The binder covers a mostly helical face of an unannotated protein from Actinomycetota. Exposed methionines and aromatic rings make up much of this surface, with polar and charged side chains between and around them. The binder, a 90-residue minibinder, lays its first, second and fourth helices against it.

Target sequence: MKKFFALTLVVLSGVVPASSAHAATSGQRNALHSAQAYIAMAGFSKAGLTKQLVYERFSKSEARWAVNHVRVSWNAEAVQSARAYLKMTSFSREGLITQLEYEGFTHSQAVYGVRKAYR

Starting binder: MDELKELVAVFFNAARSIVTYKEDGDEEGVKRLRGLLKEAKKKLKKYPGEDDKALRRFLKALEKAIENPGDEAIWRKVRRDFLKVAERLR

Predicted complex (target, then binder):
């Protein structure tokens, strides 16, 4: 008889809409941790980092979630990548823009990165 | 130091770009980036950490991966070794 009171009391508390909206899955958290490790080491485009996480066997949705939640400026990543290349060898301005686009930067990000790094 | 980190980042990103150039059949892009990697190796020899075992393992794996662009197992090793080098350079 008294066991019914305990069961009835808990039924409505199964709703967790707002806290679930903030909770990342284990897969999402691990993908974000991996994204942060890559960004800490090298300049990455958003597209390039997404591909990198898929290569690590994160799902496409986990990789996309991670690159949208990593705290980074993609323009700043383009600057970092452009500067790193210029320390190794000479590039024409246009050649370096093309190289950054091959890395998955948008045209505007590549132009921005090269403009800031070239000099 | 930051310069060694930038060098390691160039190795990794240029190798990834070589794979893309090979997939596109762009032989001039491959040749250009192989030349860049050769210059980067020369610059590496002047850094005190160039004999680091994790770094040497990463570079050896990277060379193998460039010659085997579709081999997921080799590229998984490259990524693992890259992150291990990143940890040691922290």

All structures and binding effects described here are computed predictions, and none was measured. Each mutant carries one replacement and is compared with the reference, the best design up to that point.

## Leucine 7 to arginine

Leu7, on the binder's first helix, rests against the target's Met88. The arginine mutant is predicted to be a weaker binder than the reference, which stays in place. Arg7 still touches Met88, but the binder's Lys43 no longer does. A charged side chain is probably a poorer partner for methionine than a compact, nonpolar leucine.

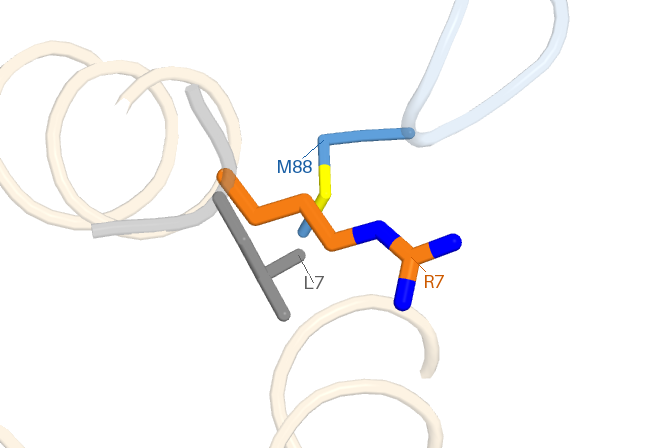
Leucine 7 to arginine beside the target's Met88, with the old side chain in gray, the new one in orange and target residues in blue. The close-ups each come from a single predicted structure, whose polar contacts are dashed; some don't hold up in repeat predictions, and the text doesn't count them.

## Asparagine 13 to lysine

The binder's Asn13, in the first helix, hydrogen-bonds to the target backbone at Gly43, in a loop. Should lysine be adopted, the target is expected to be held about equally tightly, so the reference is unchanged. Lys13 keeps that bond and adds a hydrogen bond to Ser81 and a salt bridge to Glu103. The cost of stripping water from a charged group may cancel these gains.

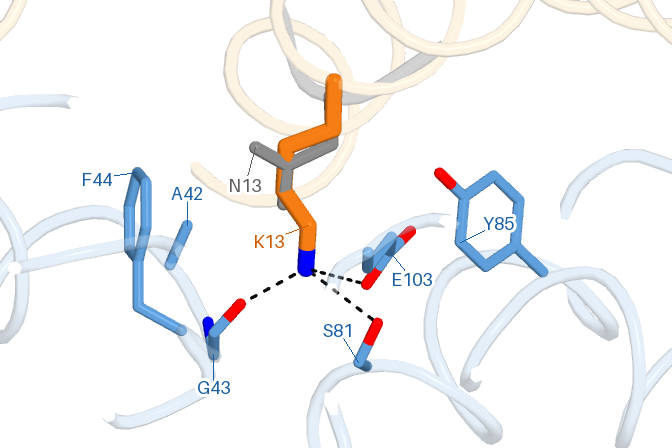
Asparagine 13 to lysine, with the target's Gly43, Ser81 and Glu103 among the residues shown.

## Tyrosine 21 to phenylalanine

Further along that helix, Tyr21 lies against the target's Tyr102 and hydrogen-bonds to its Gln99. With phenylalanine, the binder is predicted to bind more loosely, and the replacement is dropped. The ring still meets Tyr102, but the bond to Gln99 disappears. Since the two side chains differ only by a hydroxyl, that bond very likely matters.

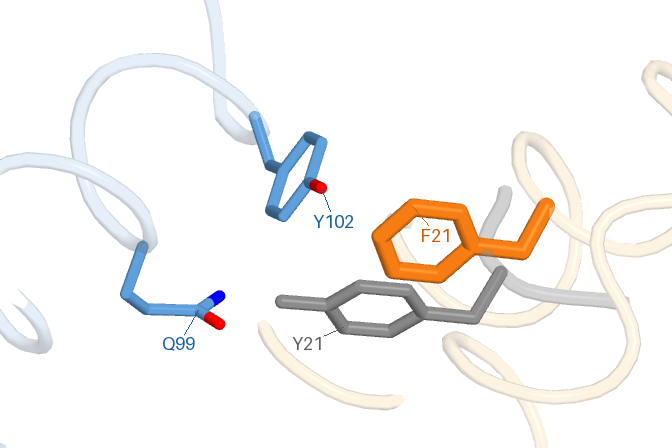
Tyrosine 21 to phenylalanine, with the target's Gln99 and Tyr102.

## Aspartate 24 to threonine

Asp24, also in the binder's first helix, forms a hydrogen bond with the target's Tyr102. The model suggests that threonine leaves affinity lower than before, so aspartate stays. Thr24 only grazes the tyrosine. Its short, branched side chain apparently cannot stand in for the carboxylate, and new packing elsewhere on the target's Gln99 and Phe91 does not compensate.

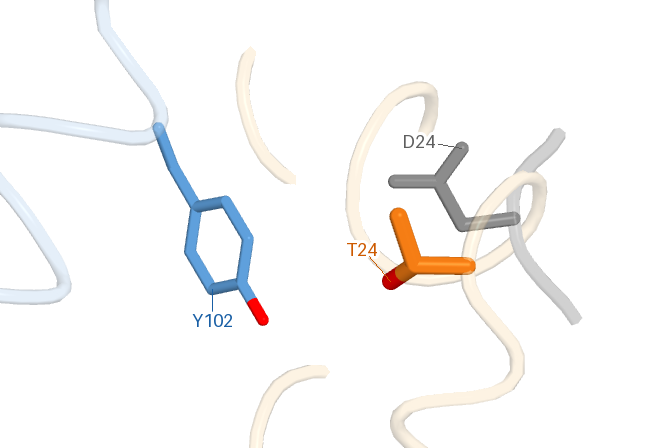
Aspartate 24 to threonine, next to the target's Tyr102.

## Leucine 7 to methionine

This mutant returns to the binder's Leu7 and its contact with the target's Met88. The takeaway for methionine is that predicted binding deteriorates, and leucine is retained. Met7 also lies against Met88, so the local contacts do not explain the loss. With both arginine and methionine faring worse, the site may prefer leucine's branched shape to a longer, more flexible chain.

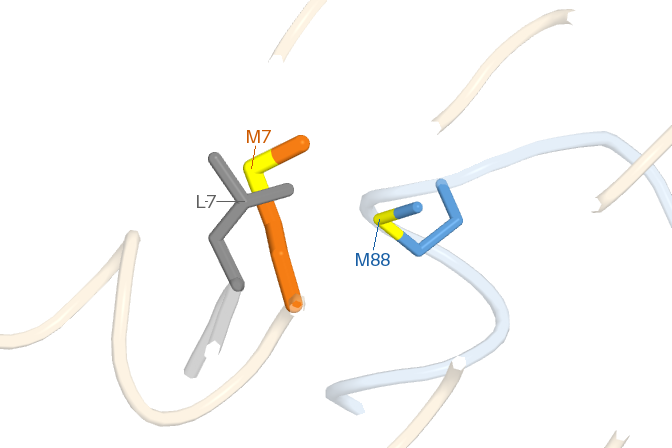
Leucine 7 to methionine, beside the target's Met88.

## Threonine 20 to proline

Thr20, in the binder's first helix, sits against the target's Tyr102. The proline mutant is computed to bind much like the reference and is not carried forward. Pro20 keeps the contact, while the binder's Ala14 picks up the target's Tyr85 and its Phe12 and Arg16 lose some packing. Proline usually strains a helix, but here gains and losses seem to balance.

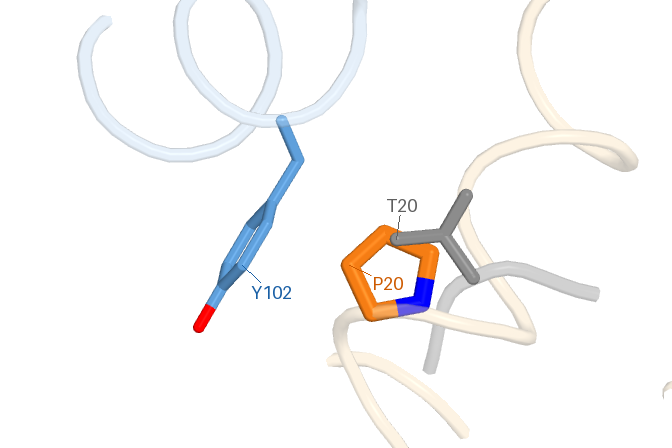
Threonine 20 to proline, against the target's Tyr102.

## Asparagine 13 to leucine

The reference still has Asn13, bonded to the backbone of the target's Gly43. Should leucine take its place, the target is predicted to be held more weakly, so asparagine remains. Leu13 contacts Ala42 and Phe44 in the target loop but cannot form the hydrogen bond. Lysine kept that bond and held level, which suggests that the loop needs a polar partner more than extra nonpolar packing.

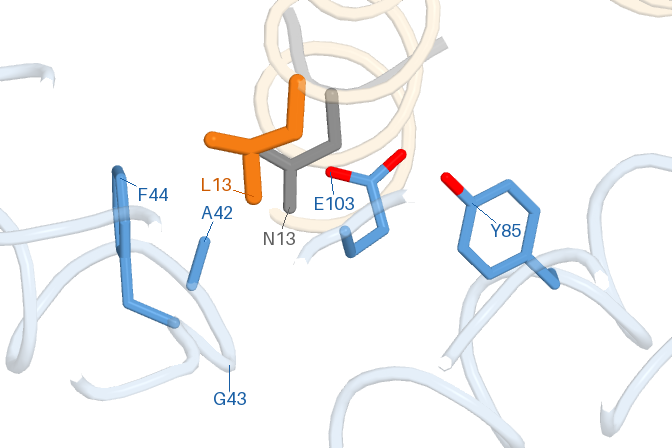
Asparagine 13 to leucine, with the target's Ala42, Gly43, Phe44, Tyr85 and Glu103.

## Leucine 36 to valine

On the binder's second helix, Leu36 fits against the target's Tyr85, Met88, Thr89 and Phe91. With valine, the binder is predicted to bind more tightly, and this mutant becomes the reference.

Val36 reaches only Tyr85 and Met88, yet new hydrogen bonds appear along the first helix: from the binder's Ser17 to the target's Glu103, from Thr20 to Lys51, and from Glu23 to Tyr55. The binder's Arg76 also no longer crowds the like charge of the target's Arg57. The smaller side chain plausibly lets the whole binder settle into a better position.

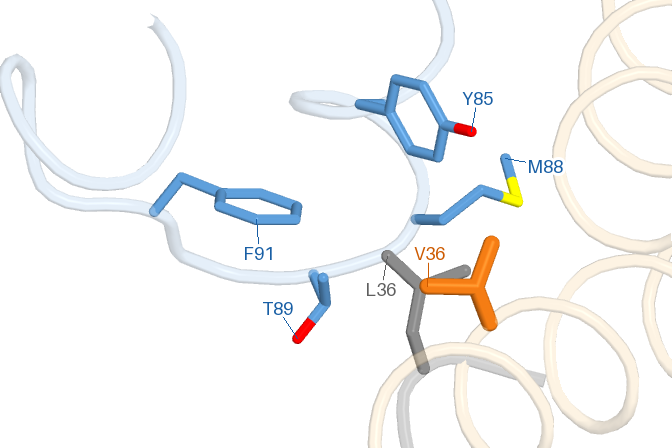
Leucine 36 to valine, with the target's Tyr85, Met88, Thr89 and Phe91.

## Leucine 33 to aspartate

In the current reference, Leu33 of the second helix leans on the target's Tyr85. The model suggests that aspartate lowers affinity, and it is set aside. Asp33 hydrogen-bonds to the target's Gln99 but gives up Tyr85, and the binder's Thr20 and Tyr21 lose their backbone bonds to Tyr102. A short, charged side chain is probably poor cover for an aromatic surface.

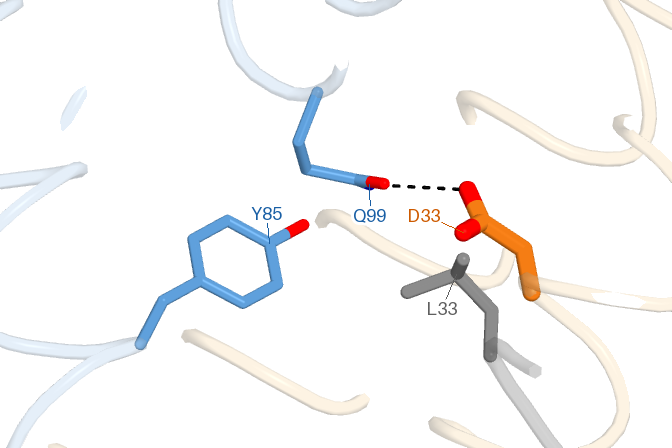
Leucine 33 to aspartate, with the target's Tyr85 and Gln99.

## Alanine 9 to tyrosine

Ala9, on the binder's first helix, touches the target's Ala42. For tyrosine, the prediction is that binding deteriorates, so alanine stays. The ring adds contact with Met41, but the binder's Val10, Phe12 and Arg16 each lose a target contact. The extra bulk may prop the helix away from the surface.

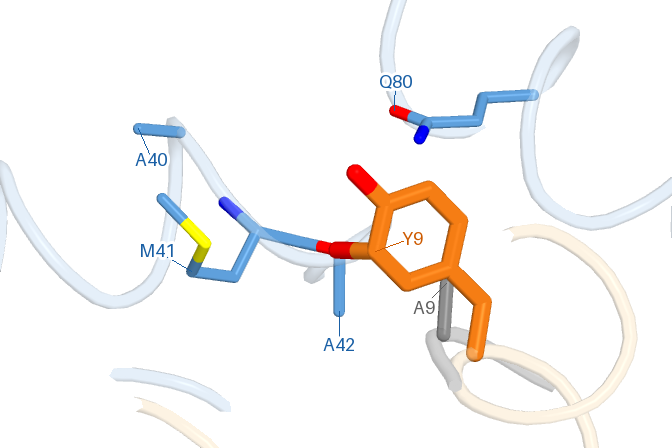
Alanine 9 to tyrosine, with the target's Ala40, Met41, Ala42 and Gln80.

## Phenylalanine 82 to leucine

Phe82, in the binder's fourth helix, covers the target's Ala37, Tyr38 and Met41. The leucine mutant is predicted to be a stronger binder and takes over as the reference, with Val36 retained. Leu82 lets go of Ala37 but keeps the other two, while the binder's Trp75 gains contact with the target's Gln52 and its Arg79 with Tyr38. A smaller nonpolar residue seems to let this helix sit more snugly.

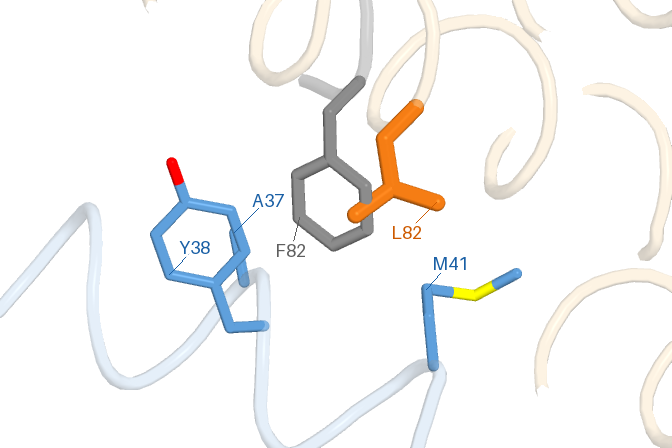
Phenylalanine 82 to leucine, with the target's Ala37, Tyr38 and Met41.

## Alanine 86 to glycine

One turn further along, the binder's Ala86 meets the target's Met41. Should glycine be adopted, the modelled hold on the target is about as tight as before, and the reference stands. Gly86 hardly reaches Met41, while the binder's Arg79 gains a hydrogen bond to the target's Ser34. The alanine methyl either contributes little or is offset by that bond.

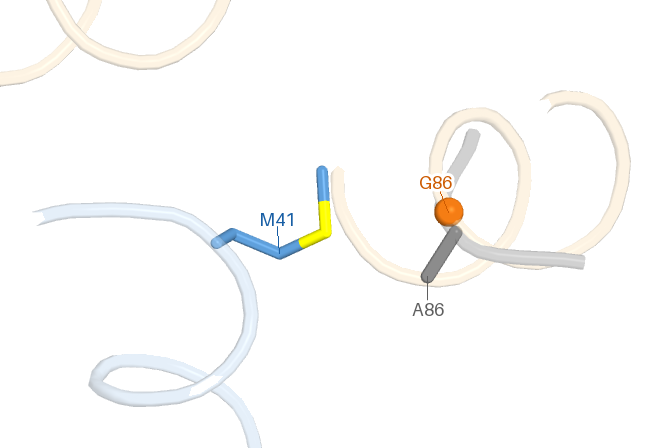
Alanine 86 to glycine, beside the target's Met41.

## Threonine 20 to arginine

The binder's Thr20 now hydrogen-bonds to the target's Lys51, and it both packs against Tyr102 and bonds to it through its own backbone. With arginine, the binder is predicted to bind far more loosely, and the mutant is rejected. Arg20 holds on to Tyr102 but brings a positive charge close to Lys51, and the salt bridge from the binder's Glu23 to that lysine is lost. Repulsion is the likely cause, consistent with uncharged proline being tolerated earlier.

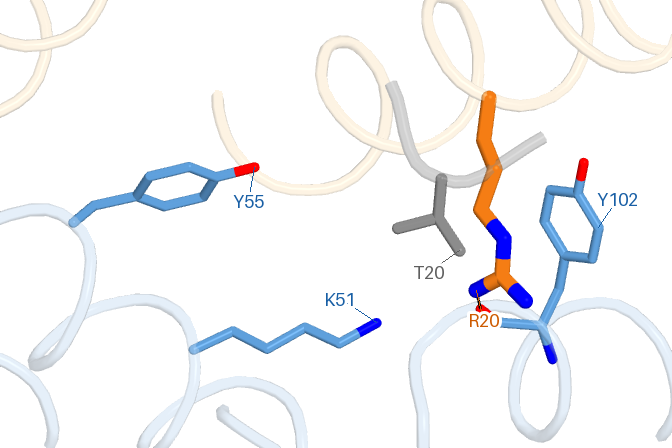
Threonine 20 to arginine, with the target's Lys51, Tyr55 and Tyr102.

## Alanine 86 to tyrosine

Ala86 remains in the reference, resting on the target's Met41. The model suggests that tyrosine leaves affinity far lower than before, so it is not kept. Tyr86 packs on Met41 and bonds to its backbone, but the binder's Val8, Phe12 and Val36 each lose a contact. Given that glycine was tolerated, the likely problem is a ring too large for the space.

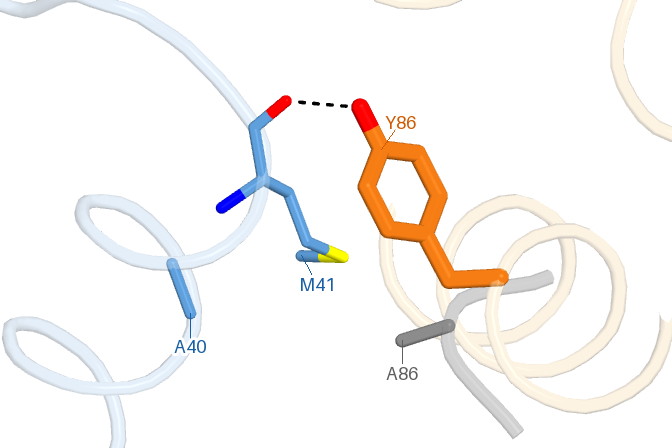
Alanine 86 to tyrosine, with the target's Ala40 and Met41.

## Leucine 82 to tyrosine

The binder's Leu82 lies against the target's Tyr38 and Met41. The takeaway for tyrosine is that computed binding deteriorates sharply, and leucine stays. Tyr82 keeps only Met41, and the binder's Phe12 and Val36 lose contacts too. Leucine has now outdone both aromatic residues, suggesting a tight nonpolar site where a ring fits less well and a hydroxyl adds a further penalty.

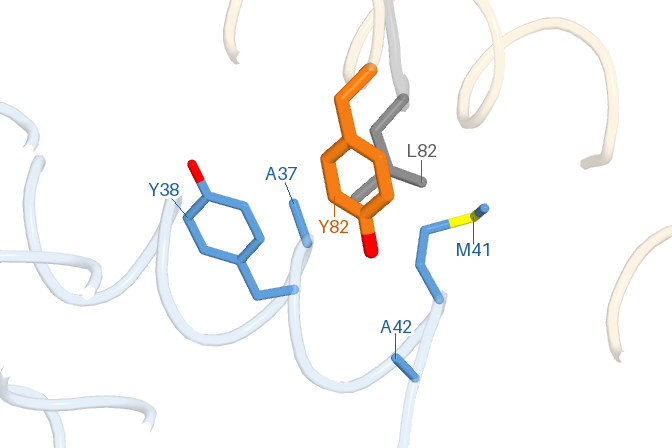
Leucine 82 to tyrosine, with the target's Ala37, Tyr38, Met41 and Ala42.

## Glutamate 39 to alanine

Glu39, on the binder's second helix, only brushes the target's Met88. The alanine mutant shows about the same predicted binding as the reference and is not adopted. Ala39 makes only glancing contact with Met88 and Thr89. This position appears to lie at the rim, where the side chain matters little.

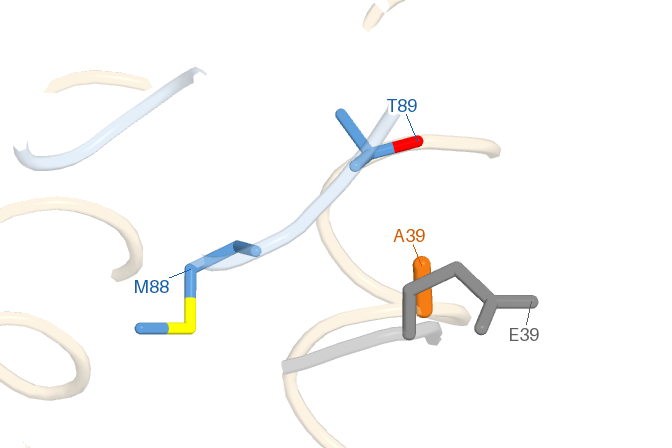
Glutamate 39 to alanine, near the target's Met88 and Thr89.

## Leucine 33 to methionine

The binder's Leu33 still rests on the target's Tyr85. Should methionine be adopted, the target is expected to be held more tightly, and this mutant becomes the reference. Met33 spans both Tyr85 and Gln99. Further away, the binder's Gly70 backbone bonds to the target's Arg57, and its Arg79 to Ser34. Methionine probably succeeds by adding reach while keeping the nonpolar contact that aspartate gave up.

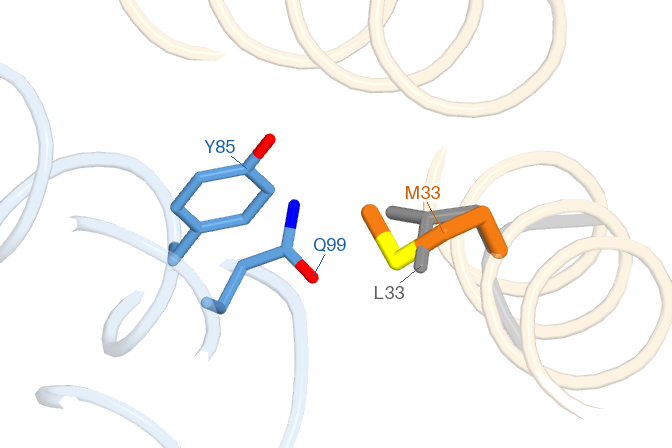
Leucine 33 to methionine, with the target's Tyr85 and Gln99.

## Arginine 76 to asparagine

Arg76, on the binder's fourth helix, lies along the target's Glu56 and hydrogen-bonds to its backbone. With asparagine, the binder is predicted to bind more loosely, so arginine is retained. Asn76 scarcely touches Glu56, and the bond from the binder's Gly70 to the target's Arg57 also goes. Asparagine seems too short to bridge the gap.

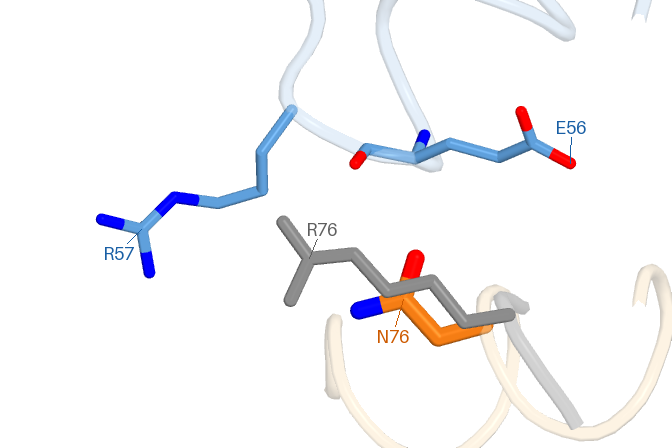
Arginine 76 to asparagine, with the target's Glu56 and Arg57.

## What this target asks of a binder

The best design overall combines leucine 36 to valine, phenylalanine 82 to leucine and leucine 33 to methionine. It is predicted to bind far better than the starting design, and its interface is modelled with confidence.

Final binder: MDELKELVAVFFNAARSIVTYKEDGDEEGVKRMRGVLKEAKKKLKKYPGEDDKALRRFLKALEKAIENPGDEAIWRKVRRDLLKVAERLR

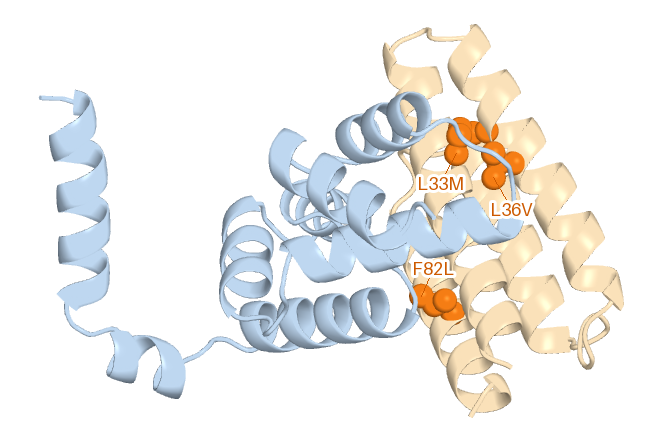
The final complex, with the target in pale blue, the binder in pale orange and the side chains that differ from the start as orange spheres.

The predictions favor modestly sized nonpolar side chains over the target's two hydrophobic patches. Around its Tyr85 and Met88, the binder does best with leucine at 7, methionine at 33 and valine at 36. Around its Tyr38, Met41 and Ala42, the preference is for leucine at binder position 82 and small residues at 9 and 86. Tyrosine at any of those last three is unfavorable, even where it adds contacts.

The predictions also favor preserving specific polar links: a hydrogen-bond donor at binder position 13 for the target's Gly43 backbone, the Tyr21 hydroxyl for Gln99, Asp24 for Tyr102, and the long Arg76 for Glu56. They argue against charge at binder positions 7 and 33, and especially against a positive charge at 20, beside the target's Lys51. On this surface, a side chain that lets its neighbors settle appears to be worth more than one that simply touches more of the target.